Nanobody mutations at the surface of a Phycisphaerae helix-turn-helix domain

A helical tryptophan, surrounded by aliphatic and charged side chains, marked the site studied here on a helix-turn-helix domain protein from Phycisphaerae. The structures were computed rather than measured, as was every verdict on whether a mutation strengthened, weakened or preserved binding.

Target sequence: MQSETRLPESLSNSSDLRVWPARPAAFGELLTPIEAAQYLRLDEIDAHTPASAVRTLNYWRDKRQLKATKFARRVWYRRAELDRFMELKTEQ

Starting nanobody sequence: QVQLQESGGGLVQPGGSLRLSCTASESISRFDFVGWYRQISGKERELVARIFIDYDGRDYSDSVKGRFTITRDNTKNTVYLQMNSLKRGDTAVYYCNAFRFVSYRYENIWGQGTQVTVSS

This is the structural model for those sequences.
Amino acid sequence: MQSETRLPESLSNSSDLRVWPARPAAFGELLTPIEAAQYLRLDEIDAHTPASAVRTLNYWRDKRQLKATKFARRVWYRRAELDRFMELKTEQ
Amino acid sequence: QVQLQESGGGLVQPGGSLRLSCTASESISRFDFVGWYRQISGKERELVARIFIDYDGRDYSDSVKGRFTITRDNTKNTVYLQMNSLKRGDTAVYYCNAFRFVSYRYENIWGQGTQVTVSS
């Protein structure tokens, strides 16, 4: 039974959940790292955990392909930025 | 479709070494990352090591850090896993994995797996 309903705010970027939380029915405009990973559909990668997906986002950030918003010592992703990121990944 | 061919598995004593190879039928430079997962009997498949291709970033699970090294040779479309100081707990089927994110979809390619057995 998955009973965890929230992550500590200070640890949202490095969650080691082994099981993905339920995909939101609708995504807001400012997403946590796990929500951003689900928005990009990284939860559909076989054997990919929430923790490893967040690390994938971190590598894209480190290489300046994906921008994050930092606020109150937390990392967030704007939905518009995720849409722009996906456009950059679309084959031309 | 891209195919991944693994080799290098086998039987080894604790403390020994093995080198796994994974060769792609196309350029590995098209992927976001290429790496290795393993499935220990009775457990779920887990990440071992991967290389983020464009940035040469390497990501290791804690259980193998310092003992395993992932490398690549783009000219041979091959990724290698050097496994040193092997332990009985490393016994598993090792799968090569290549991943590319494309808009709202992804390519997630798996090899057939190669058995690594560490026994005394």
């Amino acid at each position: 039974m998955q009973s965890e309903t929230r992550l500590p705010e200070s640890l949202s970027n490095s969650s080691d959940l082994r099981v993905w939380p339920a995909r939101p029915a609708a995504f807001g405009e400012l997403l946590t790292p796990i929500e951003a990973a689900q928005y990009l559909r990284l939860d559909e990668i076989d054997a990919h955990t929430p923790a490893s997906a967040v690390r994938t986002l971190n590598y894209w950030r480190d290489k300046r392909q994906l921008k994050a918003t930092k606020f109150a010592r937390r990392v967030w992703y704007r939905r518009a930025e995720l849409d722009r990121f996906m456009e950059l990944k679309t084959e031309q | 479709q891209v195919q991944l061919q693994e080799s290098g598995g086998g039987l080894v004593q604790p403390g020994g070494s093995l080198r796994l190879s994974c060769t792609a039928s196309e350029s590995i430079s098209r992927f976001d990352f290429v790496g290795w997962y393993r499935q220990i009997s009775g457990k779920e498949r887990e990440l071992v090591a991967r290389i983020f291709i464009d940035y040469d970033g390497r990501d290791y699970s804690d259980s193998v850090k310092g003992r395993f090294t992932i490398t690549r040779d783009n000219t041979k479309n091959t990724v290698y896993l050097q496994m040193n100081s092997l332990k009985r707990g490393d016994t598993a089927v090792y799968y090569c994995n290549a991943f590319r994110f494309v808009s709202y979809r992804y390519e997630n390619i798996w090899g057939q797996g190669t058995q690594v057995t560490v026994s005394s």

Numbering runs sequentially along each chain and follows no antibody scheme. The tryptophan, target W60, lay against the nanobody's CDR1 and CDR3. CDR2 faced the helical stretch from target S52 to K63, while framework residues met target D46 and A47 in a loop. All mutations were in the nanobody, and each candidate was compared with the template, the best design up to that point.

1. R100I/Y104W changed CDR3, where R100 had grazed target E91 and Y104 had rested on target M86. The candidate ranked lower. It could not be placed reliably on the target, so the contacts offered no explanation.

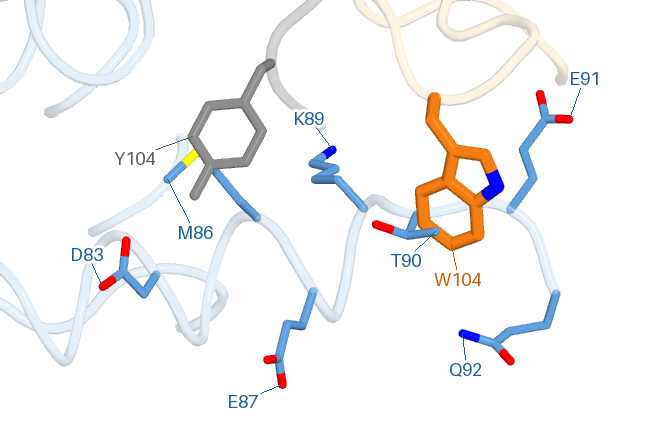
Y104W near target M86, E87 and K89, with the candidate laid onto the template's pose (old side chain gray, new orange, target residues blue). Throughout, dashed lines are the polar contacts of just the one model drawn; some don't hold up in repeat predictions, and the text doesn't count them.

2. D59W replaced a CDR2 aspartate that had formed a salt bridge with target R55. Predicted binding was weaker. No dependable pose emerged, but losing the charge pair, or accommodating a bulky indole, was a plausible cause.

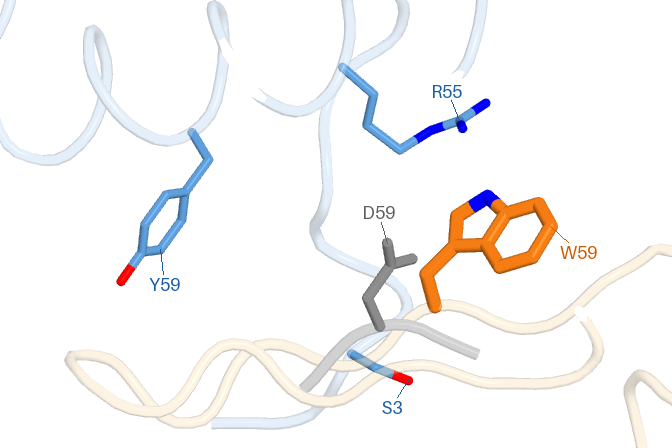
D59W beside target R55 and Y59.

3. In CDR3, Y106P exchanged a tyrosine that had touched target I45 and hydrogen-bonded to the backbone of target E44. This candidate ranked higher and became the template. Proline lay against target R41 and I45, and the pose shifted, breaking the salt bridge from framework R45 to target D46 but bringing nanobody F52 against target W60. Proline may have stiffened the loop in a favorable shape.

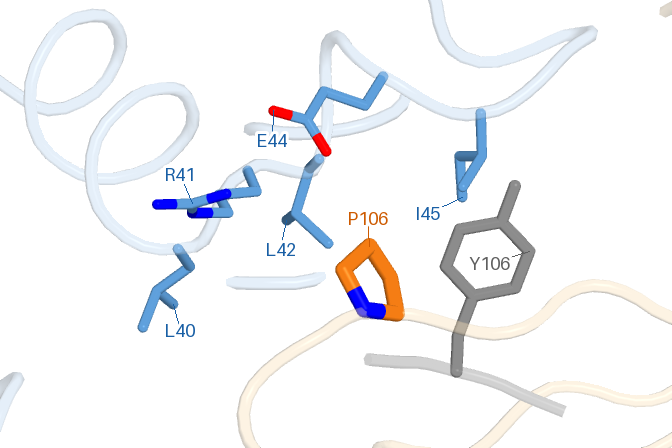
Y106P with target R41, E44 and I45.

4. F101Y added a hydroxyl to the CDR3 ring lying among target W60, M86 and K89. The modelled interaction became stronger, and the mutation was kept. As the pose shifted again, tyrosine retained those neighbors, also met target L40, L42 and F85, and hydrogen-bonded to the L40 backbone. It probably suited the pocket by combining a nonpolar ring with a tip able to satisfy a backbone polar group.

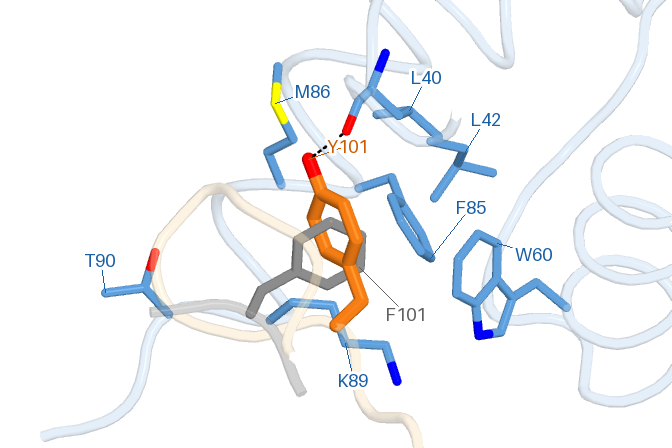
F101Y among target L40, L42, W60, F85, M86 and K89.

5. I53V/Y55W altered two CDR2 residues beside target Y59, which I53 had brushed and Y55 had leaned on. The pair ranked worse. Valine still brushed Y59 and tryptophan reached both Y59 and target K63, while framework W110 lost contact with target D46. These small differences did not clearly explain the result.

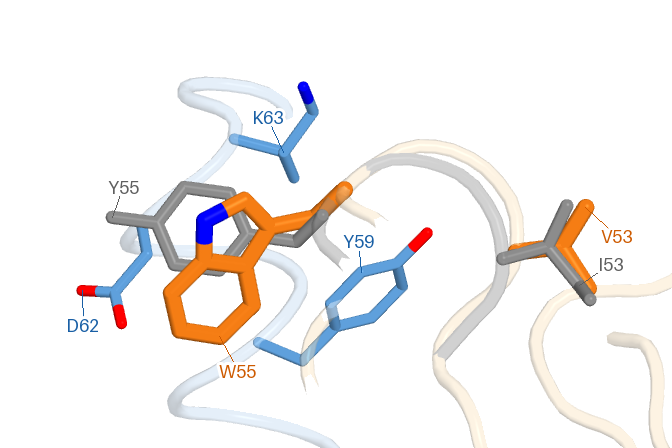
Y55W and I53V near target Y59, D62 and K63.

6. D54F/R105G removed two charges: D54 in CDR2 had formed a salt bridge with target K63, whereas R105 in CDR3 had lacked a steady partner. Predicted binding was stronger, and both mutations were carried forward. F54 preserved a backbone hydrogen bond to target Y59 and lay against Y59 and K63, while G105 skimmed target R41. Removing a positive charge near R41 may have helped, although neither mutation was tested alone.

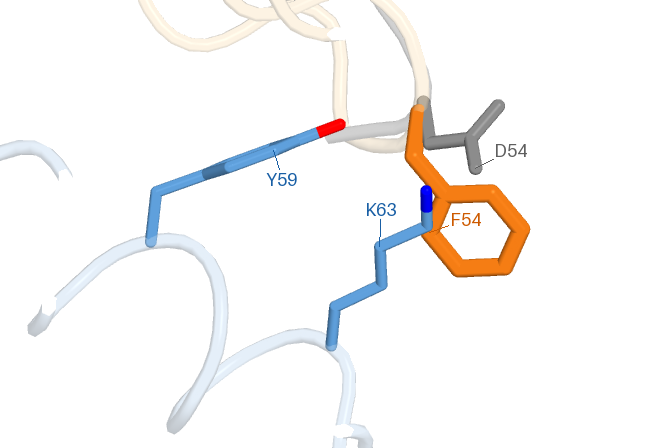
D54F beside target Y59 and K63.

7. S103N/N108S concerned CDR3 residues that had touched target T90 and I45, respectively. The candidate ranked better and replaced the template. N103 made a backbone-to-backbone hydrogen bond with target K89 and also bonded to the backbone of target E91, while S108 only grazed target I45 and A47. Framework Y37 gained a hydrogen bond to the A47 backbone. The added backbone bonding was a likely, though not isolated, source of the gain.

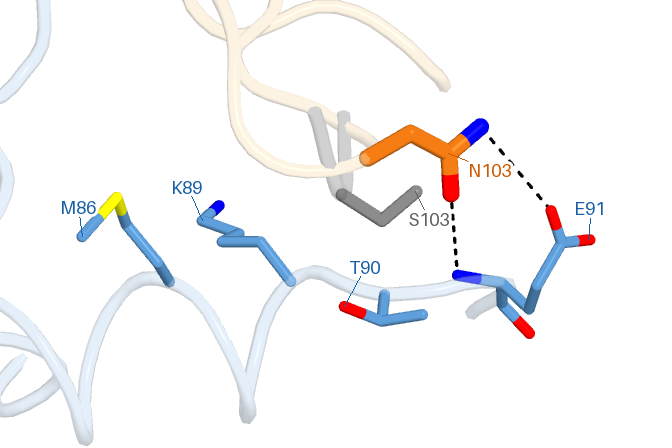
S103N with target K89, T90 and E91.

8. D32L substituted a CDR1 aspartate that had contacted target Y59 and W60, hydrogen-bonded to both, and formed a salt bridge with target K89. The modelled interaction became far weaker. No credible pose was obtained. Leucine, similar in shape but nonpolar, presumably could not replace the carboxylate's bonds to W60 and K89.

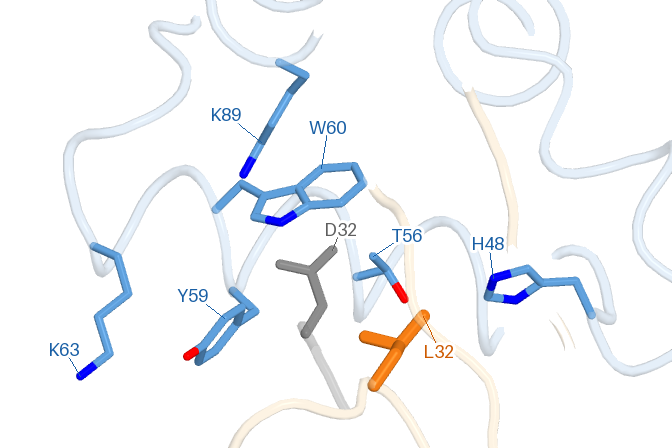
D32L near target Y59, W60 and K89.

9. F54G/V102I removed the CDR2 ring lying against target Y59 and K63 and enlarged a CDR3 valine that had skimmed target K89. This pair ranked higher and was adopted. G54 kept the backbone hydrogen bond to Y59, and I102 rested against target E91. Nanobody W110 gained a hydrogen bond to target D46, while nanobody D32 lost its backbone bond to Y59. Aspartate, phenylalanine and glycine had all made the same bond at position 54, suggesting that its main chain mattered more than its side chain.

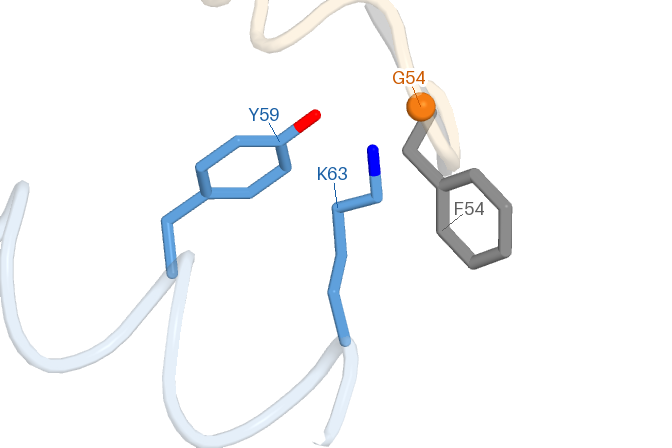
F54G beside target Y59 and K63.

10. F52Y/Y104M changed F52 in CDR2, which had lain on target T56 and Y59, and Y104 in CDR3, which had touched target M86 and bonded through its backbone to target R41. Predicted binding was weaker. M104 preserved both contacts. Y52 additionally reached target R55 and hydrogen-bonded to T56, but nanobody R50 lost its bonds to T56 and the target S52 backbone, bonding to the S52 side chain instead. The new hydroxyl may have displaced the arginine.

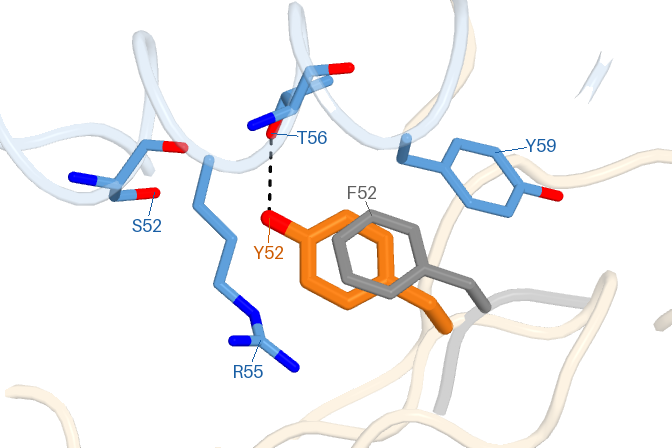
F52Y with target S52, R55, T56 and Y59.

11. F52D/Y101Q made two aromatic positions polar: F52 had covered target T56 and Y59, and Y101 had filled the pocket beside target W60. The candidate ranked far lower. Its position on the target was uncertain. Loss of nonpolar surface was the likely cause, but the cost could not be divided between the sites.

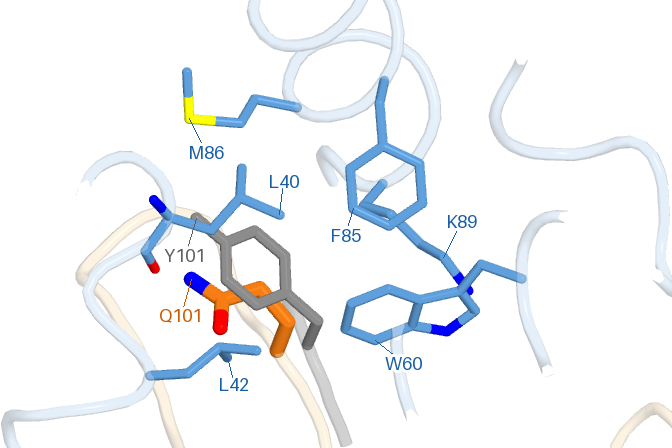
Y101Q among target L40, L42, W60, F85, M86 and K89, with the candidate laid onto the template's pose.

12. F99L replaced a CDR3 ring nestled among target L42, I45, H48 and W60. The modelled interaction weakened. Leucine retained only I45, and the hydrogen bonds from framework Y37 and W110 to the target loop disappeared. The smaller side chain apparently could not span this hollow.

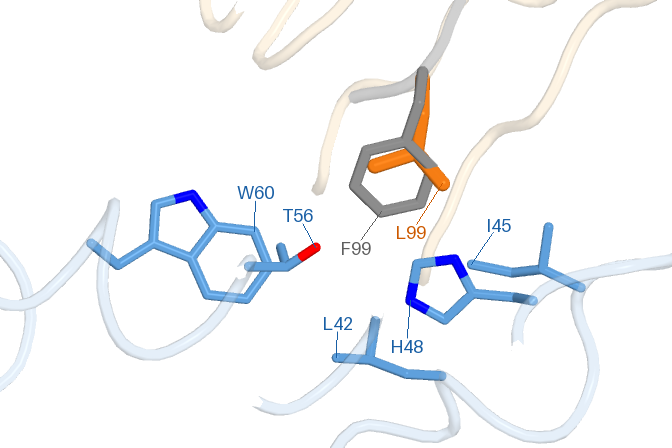
F99L among target L42, I45, H48 and W60.

13. I102Q/S108W altered CDR3, where I102 had rested on target E91 and S108 had lightly touched target I45 and A47. The pair ranked far worse. Q102 merely brushed target K89 and Q92. W108 pressed against target I45, A47 and H48, but nanobody F99 lost I45 and H48, and nanobody P106 lost I45. The indole may have crowded out its neighbors, although the glutamine could also have contributed.

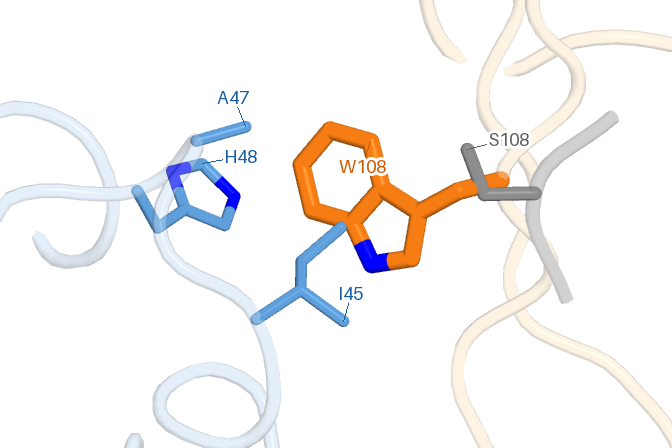
S108W against target I45, A47 and H48.

14. S108T added a methyl group to the same serine near target I45 and A47. Predicted binding was essentially unchanged, and the template was retained. Threonine made firmer contact with I45, suggesting room for a modest enlargement but little benefit from it.

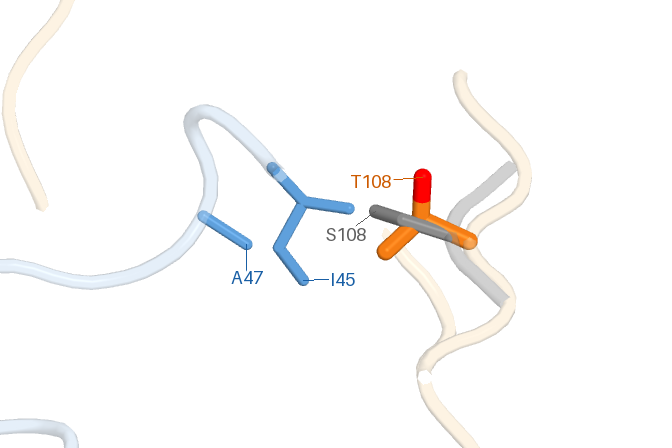
S108T beside target I45 and A47.

15. R50H/G105Q changed R50 in CDR2, which had hydrogen-bonded to target T56 and the target S52 backbone, and G105 in CDR3, which had skimmed target R41. The candidate ranked much lower. H50 just reached S52, and Q105 still only skimmed R41. Hydrogen bonds from nanobody Y104 to R41 and from nanobody W110 to target D46 were also lost. Histidine was probably too short to reproduce the arginine's bonds.

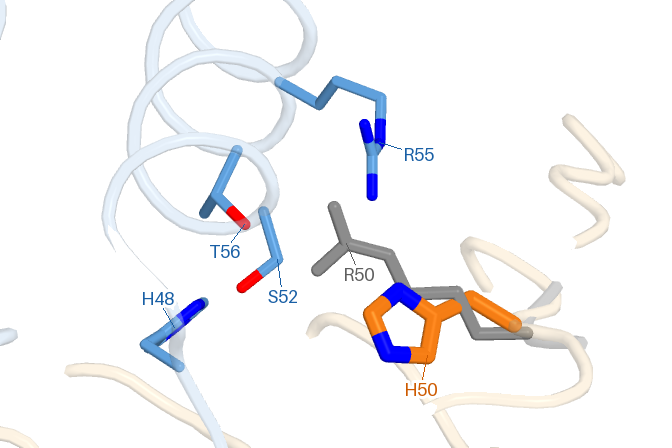
R50H near target S52, R55 and T56.

16. R50N alone replaced that arginine, which had bonded to target S52 and T56 while sitting near the like charge of target R55. Predicted binding was much weaker. Asparagine found no stable partner, and nanobody W110 again lost its bond to target D46. Arginine's reach and hydrogen bonding appeared to outweigh any repulsion from R55.

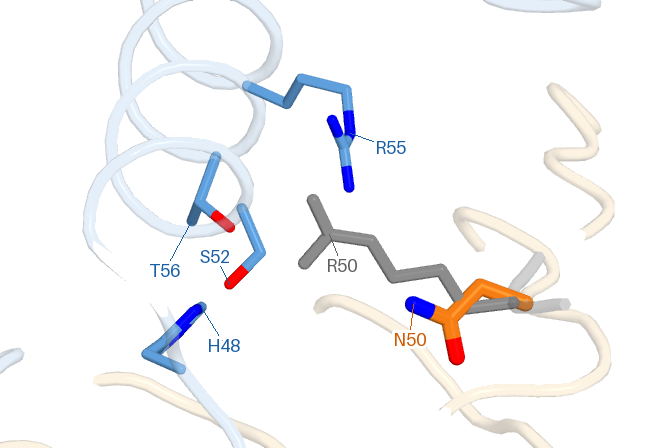
R50N near target S52, R55 and T56.

The best design overall was candidate 9, carrying D54G/F101Y/V102I/S103N/R105G/Y106P/N108S relative to the start. It ranked far higher than the starting nanobody, and its interface was predicted with confidence.

Final nanobody sequence: QVQLQESGGGLVQPGGSLRLSCTASESISRFDFVGWYRQISGKERELVARIFIGYDGRDYSDSVKGRFTITRDNTKNTVYLQMNSLKRGDTAVYYCNAFRYINYGPESIWGQGTQVTVSS

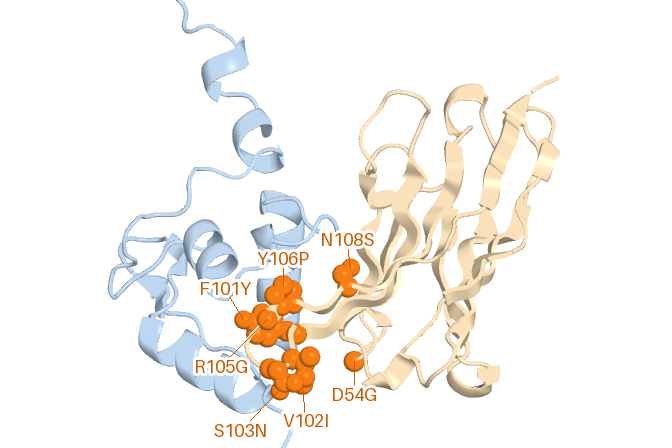
The final complex, with the target pale blue, the nanobody pale orange and side chains that differ from the start as orange spheres.

For this target, the predictions favored a nanobody that surrounded target W60 with two aromatic rings and a carboxylate. Phenylalanine at nanobody position 99 spanned target L42, I45 and H48, tyrosine at 101 filled the adjoining pocket and bonded to the target L40 backbone, and aspartate at 32 linked W60 to target K89. Along the helix, they favored arginine at 50 for target S52 and T56, aspartate at 59 for target R55 and, less certainly, phenylalanine at 52. Proline at 106 suited the target loop around R41 and I45. Glycines at 54 and 105, isoleucine at 102, asparagine at 103 and serine at 108 belonged to favorable pairs, so their individual value remained uncertain.

The predictions argued against shortening nanobody R50, removing the carboxylates at 32 or 59, and giving up the rings at 99 or 101. Bulk alone offered no advantage: every candidate that introduced a tryptophan ranked lower, even when the new ring made additional contacts.